Designing a minibinder against recombinase NinB

A leucine on a helix of the recombinase NinB sits at the center of this site, surrounded by side chains from a 76-residue helical minibinder. All structures and binding effects described here come from predictions rather than measurements.

Target sequence: MKIGVAEILKKASEIKDDAARVEWLRVNSNPTVHTILRYAYDPKIVWQLPEGAPPYKPNDLVDQQHRLYTELRKLYLFVEGGNPNLKPLRREQLFIELLEVVDPEDAKLLLAVKEKTIPYPGITKQVVQKAFPGLV

Starting binder: GEEEEDEEEEAELGAEFKELEARFAARESDNPAFIEYLKARYLGFEAEAETSGPAERKKYRSYQREALEMIRELLQ

That leucine, target L89, initially contacts L38, R41 and F45 on binder helix 2, and E66 and M70 on helix 3. Substitutions are always in the binder, and each design is made from and compared with the baseline, meaning the best design so far.

1. N31D with A55E ranks worse. Neither position, in a loop and helix 3 respectively, holds a steady contact with NinB before or after, so the contacts do not explain the loss.

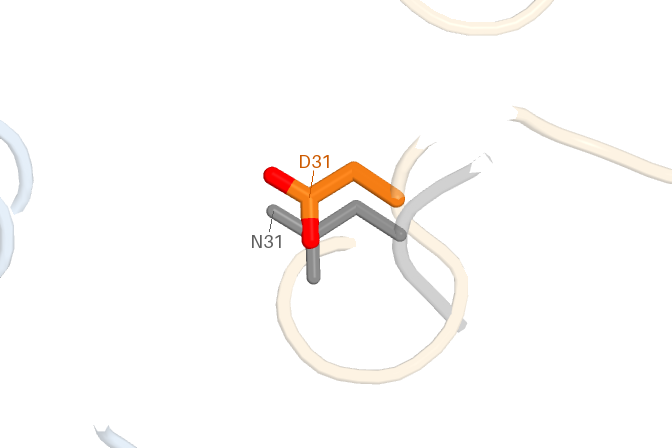
N31D, with no target residue near enough to draw; close-ups show old side chains in gray, new ones in orange and target residues in blue. Dashes in these pictures mark polar contacts in a single prediction; a bond that most other predictions lack is treated as absent in the text.

2. A33E with R41E is predicted to be strongly deleterious. Binder A33 only grazes target P55, but R41 lies against P50 and L89 and forms a salt bridge with E92. The variant cannot be placed reliably, plausibly because glutamate turns that attraction into repulsion.

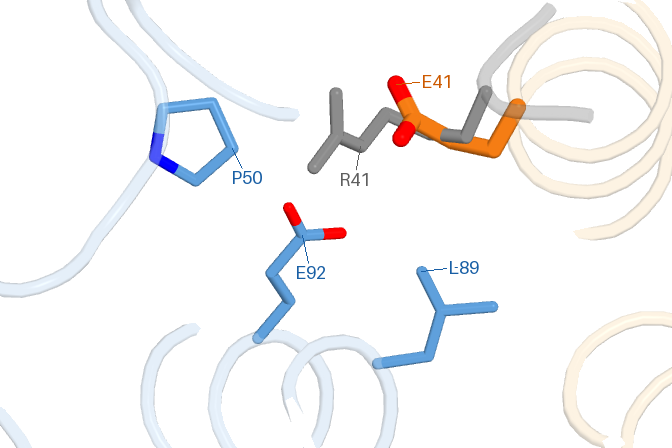
R41E beside target P50, L89 and E92.

3. E66M with E69P ranks far worse, leaving the binding mode uncertain. Binder E66 contacts target K87 and L89 and hydrogen-bonds to the backbone of L89 and R90, which methionine is poorly suited to do. Binder E69 hardly reaches K87, but proline there could distort helix 3.

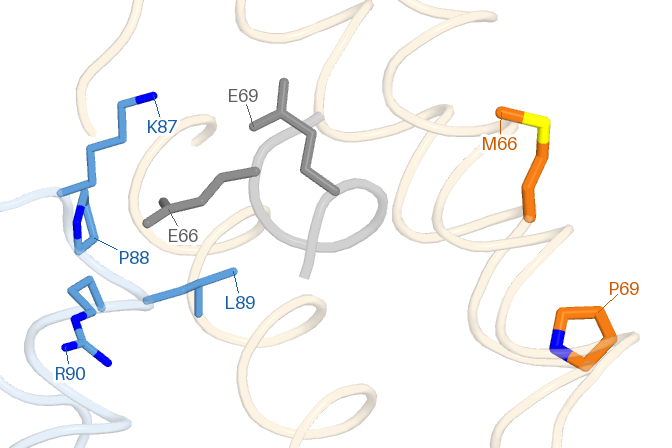
E66M and E69P overlaid on the baseline pose, with target K87, P88, L89 and R90.

4. With F34Y and E69Y, the binder is predicted to bind more weakly, and it docks differently. F34, on helix 2, rests against target Q93 and I96, whereas Y34 finds no stable partner. Position 69 trades a faint contact with target K87 for one with P55. Either substitution could drive the shift.

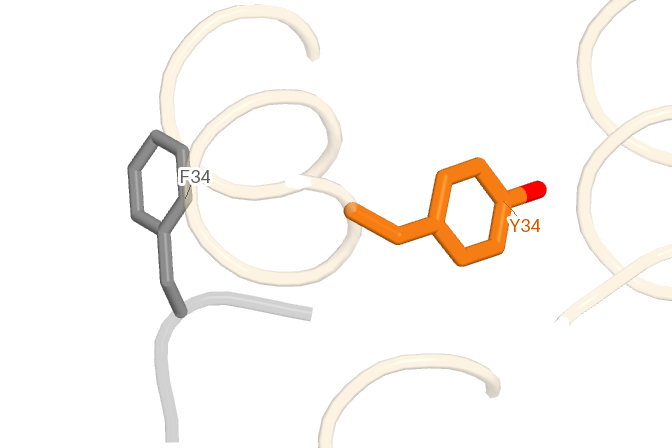
F34Y, with the old binder overlaid on the new pose and no target residue near enough to draw.

5. L38I with M70L is predicted to be deleterious. I38 only brushes target L89, and L70 reduces methionine's packing against L89 and Q93 to a light touch on Q93. Although binder R41 gains packing with target E92, the result suggests that shape matters here as well as hydrophobicity.

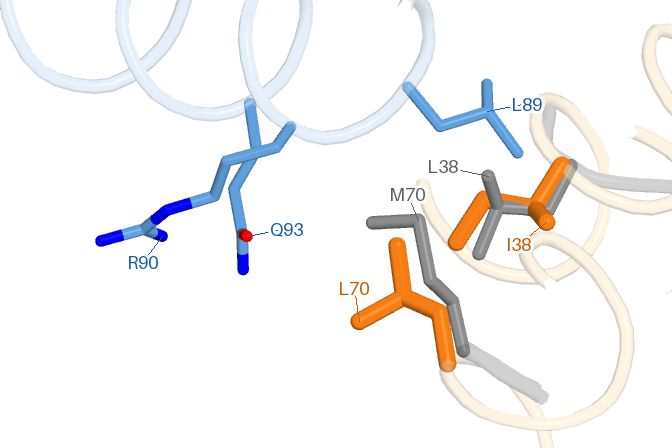
M70L and L38I near target L89, R90 and Q93.

6. Y63E with A67P ranks far worse and gives no dependable complex. The Y63 ring that covers target P88 is gone, and proline replaces an alanine at the edge of target L89. Lost packing, a disrupted helix 3 or both may be responsible.

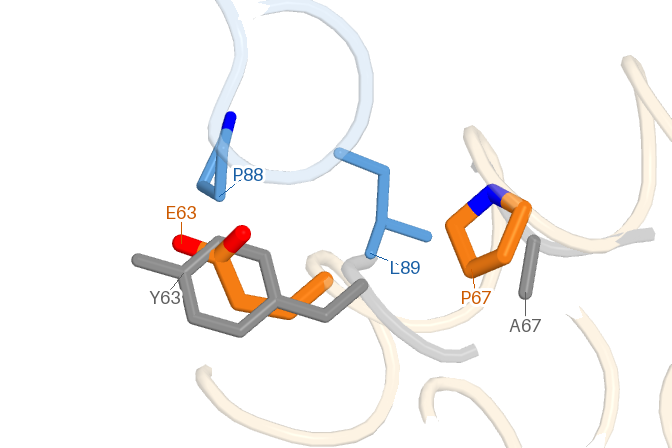
Y63E and A67P superimposed on the baseline pose, with target P88 and L89.

7. R41F with F45A is predicted to bind much more weakly, with no clear docking position. Phenylalanine cannot reproduce the salt bridge to target E92, and alanine is probably too short to replace the F45 ring against L89.

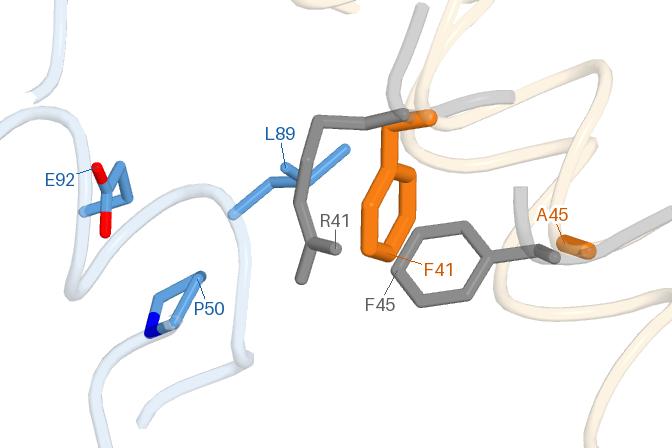
R41F and F45A with target P50, L89 and E92.

8. Combining L38Y and E66L is predicted to be strongly deleterious, and the binder's placement becomes uncertain. Tyrosine may crowd target L89 where L38 fits, while a leucine side chain at 66 cannot hydrogen-bond to the target backbone.

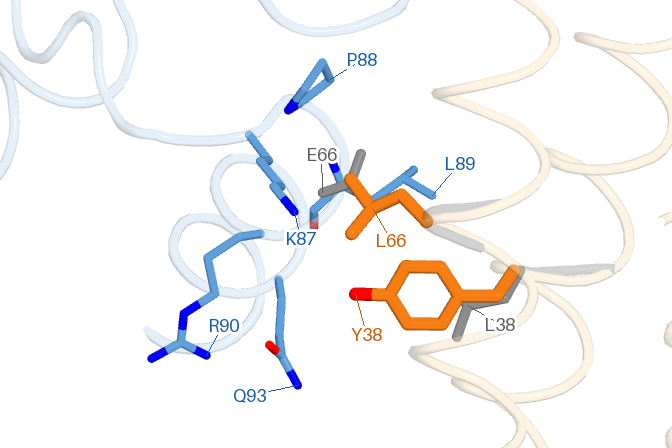
E66L and L38Y on the baseline pose, near target K87, L89, R90 and Q93.

9. R41L with M70I ranks far worse, yielding no reliable arrangement. Leucine lacks the charge to pair with target E92, and beta-branched isoleucine may not span L89 and Q93 as flexible methionine does.

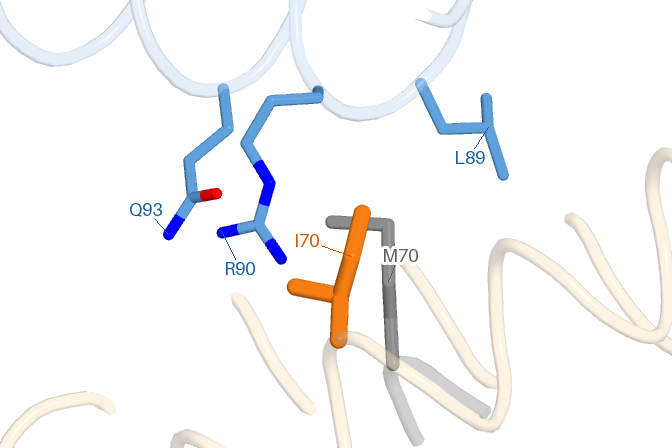
M70I beside target L89, R90 and Q93.

10. L38S with E66D ranks worse. The shorter D66 gives up the backbone hydrogen bonds but forms a salt bridge with target K87. Small, polar S38 scarcely meets target L89, and binder F45 loses its packing there too. New contacts from binder Y37 to L89 and R41 to E92 apparently do not compensate.

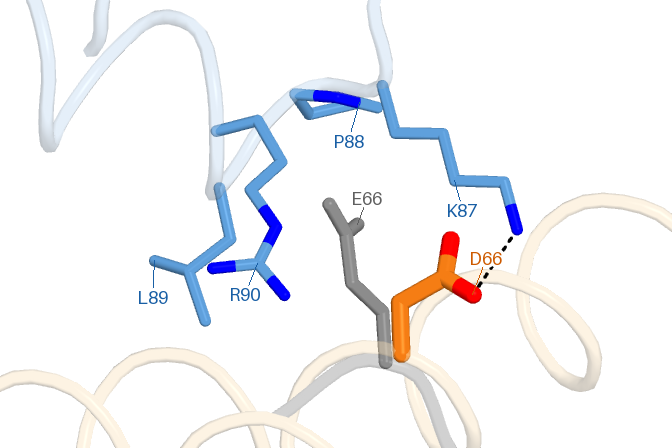
E66D with target K87, P88, L89 and R90.

11. R41L with E66Q is predicted to bind far more weakly, and no trustworthy pose emerges. The pair removes the salt bridge to target E92 and neutralizes the carboxylate facing the L89 and R90 backbone, so both polar anchors may suffer.

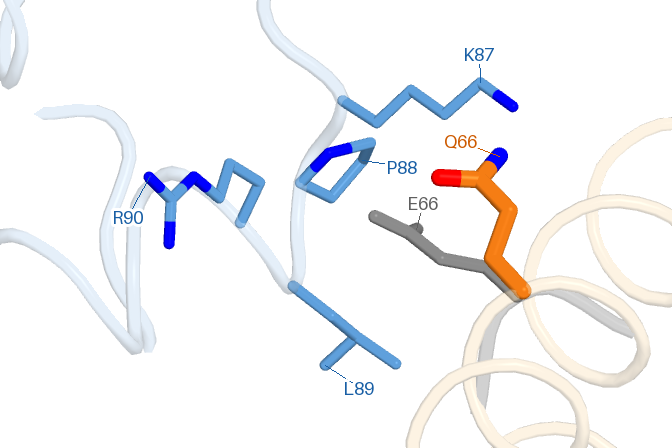
E66Q overlaid on the baseline pose, with target K87, P88, L89 and R90.

12. F45Y with E66Q ranks far worse. Binder R41 is retained, yet the complex is poorly defined. Tyrosine adds a hydroxyl to a ring that contacts nonpolar target L89, and glutamine generally accepts hydrogen bonds less strongly than glutamate. Either could be costly.

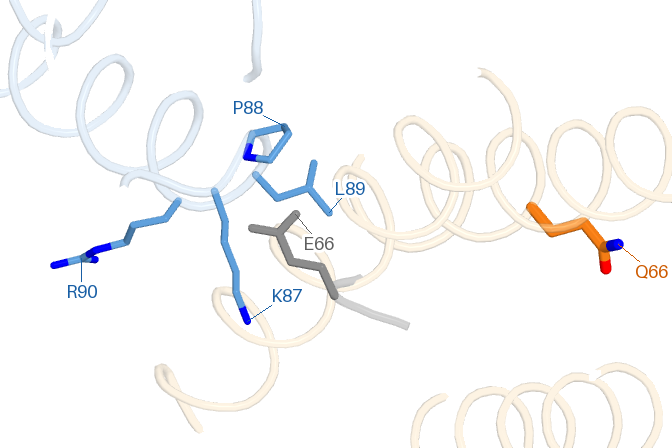
E66Q on the baseline pose, facing target K87, P88, L89 and R90.

13. N31D with E66D is predicted to be beneficial, and both substitutions enter the baseline. D66 exchanges glutamate's packing and backbone hydrogen bonds for a salt bridge with target K87, while binder R41 gains packing against E92. D31 has no steady contact, making D66 the likelier contributor, though it is not tested alone. This also points to L38S as the liability in design 10.

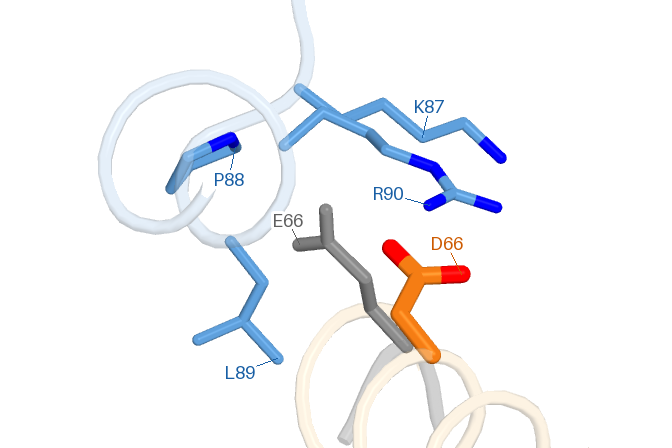
E66D beside target K87, P88, L89 and R90.

14. Y37V with L38F ranks far worse than the new baseline and cannot be docked with confidence. Binder Y37, on helix 2, lies against target P54, P55 and E92 and hydrogen-bonds to E92. Valine has neither the ring nor the hydroxyl for this, and F38 may be too bulky beside target L89.

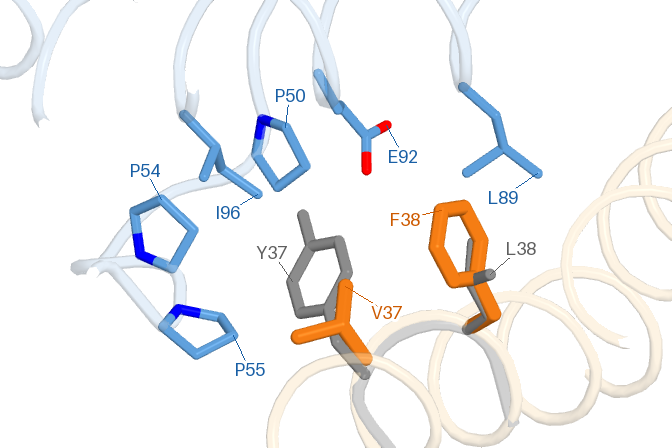
Y37V and L38F overlaid on the baseline pose, near target P54, P55, L89 and E92.

15. D66Q with M70Y is predicted to be strongly deleterious. Q66 contacts target K87 and L89, and Y70 keeps packing against L89 while hydrogen-bonding to Q93. However, the K87 salt bridge disappears, as does binder F34's packing with Q93, and these losses may outweigh the gains.

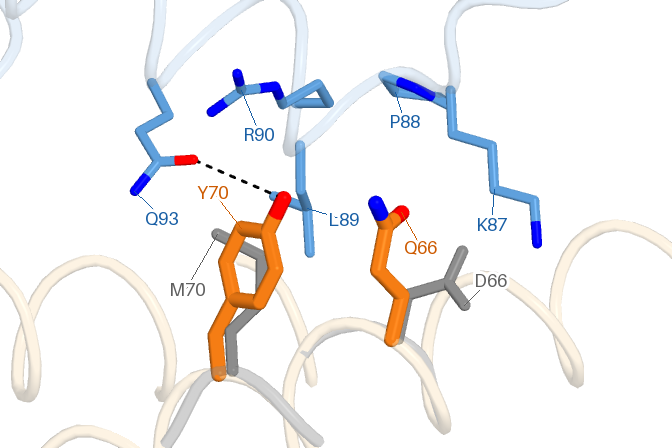
D66Q and M70Y with target K87, L89 and Q93.

16. F34L with R41H is predicted to bind much more weakly. L34 only skims target P55 and I96, and binder L38 loses its packing with L89. H41 still reaches L89 but offers E92 a hydrogen bond in place of a salt bridge, as expected of a mostly neutral side chain. A new salt bridge from binder D31 to target K57 does not rescue the design.

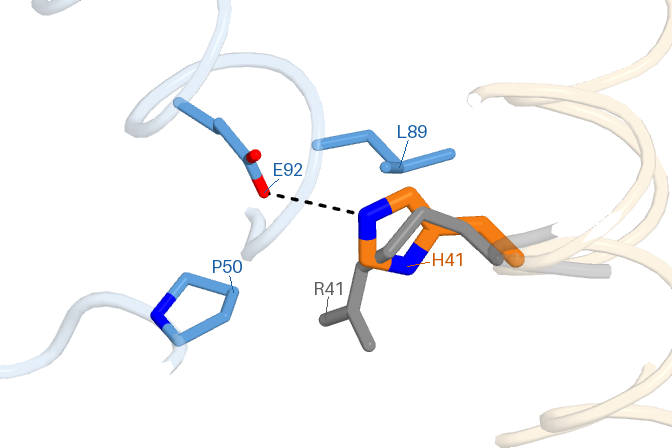
R41H beside target P50, L89 and E92.

17. F34L with E50A ranks better, and both are carried forward. Phenylalanine's packing against target Q93 and I96 gives way to glancing contacts with P55 and I96. Position 50, on helix 2, has no steady partner either way, so the contacts leave the gain unexplained. The result does implicate R41H in design 16.

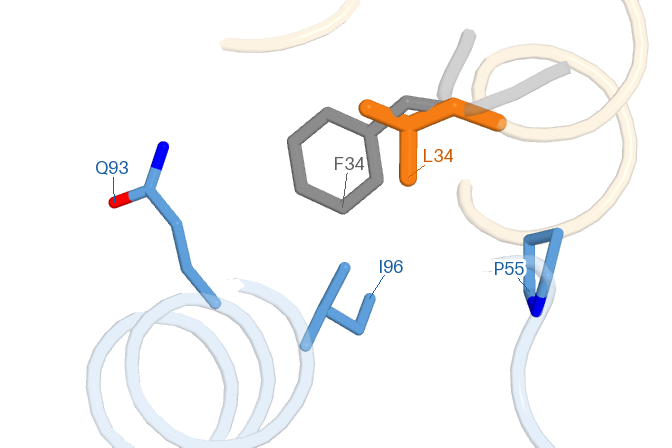
F34L with target P55, Q93 and I96.

18. L13Q with D30E is predicted to be deleterious. In the binder loop, E30 loses the marginal contact D30 has with target K57. Neither residue at 13 engages NinB steadily, though glutamine might weaken the packing of helix 1 within the binder.

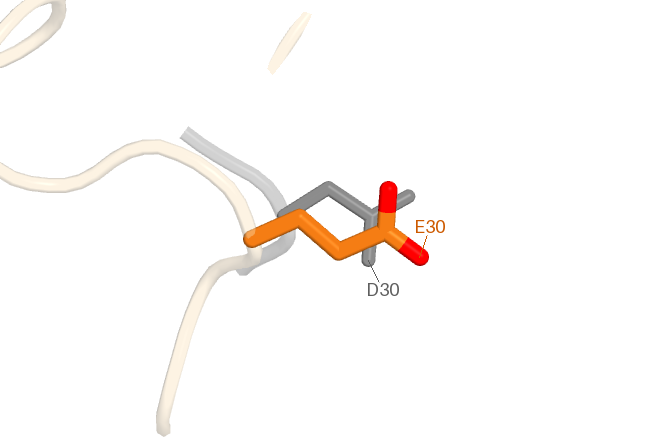
D30E, with no target residue near enough to draw.

19. Y37I with M70Q ranks far worse, with no well-defined binding mode. Isoleucine removes the ring against target P54 and P55 and the hydrogen bond to E92. Glutamine is probably also a poorer partner than methionine for nonpolar L89.

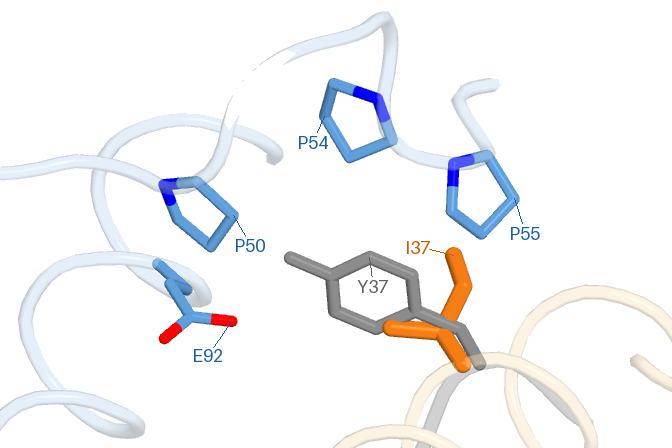
Y37I overlaid on the baseline pose, with target P50, P54, P55 and E92.

The best overall is design 17, carrying N31D, F34L, E50A and E66D. It ranks far better than the start, and its interface is predicted with confidence.

Final binder: GEEEEDEEEEAELGAEFKELEARFAARESDDPALIEYLKARYLGFEAEAATSGPAERKKYRSYQRDALEMIRELLQ

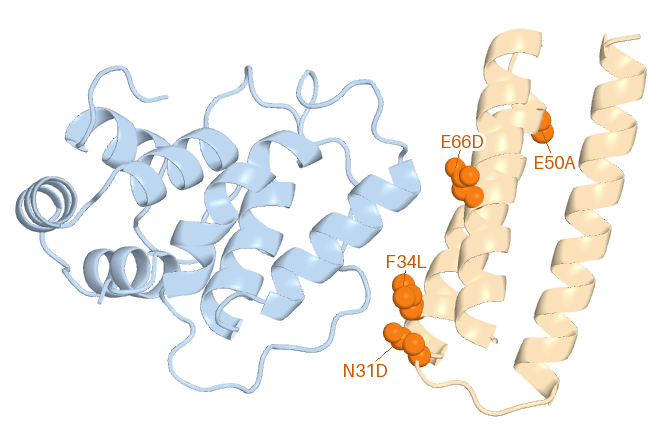
The final complex, with the target in pale blue, the binder in pale orange and side chains that differ from the start as orange spheres.

The predictions favor a binder that wraps target P88 and L89 in nonpolar side chains and pairs with the charges on either side. On helix 2, that means tyrosine at 37 for target P54, P55 and E92, arginine at 41 for P50, L89 and the E92 salt bridge, and phenylalanine at 45 against P88 and L89. On helix 3, it means tyrosine at 63 over P88, aspartate at 66 for K87, and methionine at 70 across L89 and Q93. Binder position 34 does not appear to need a ring.

The predictions disfavor designs that replace R41, neutralize position 66, put beta-branched residues at 37, swap out L38 or M70, or introduce proline into helix 3. Because every substitution comes with a partner, these preferences for individual positions remain inferences.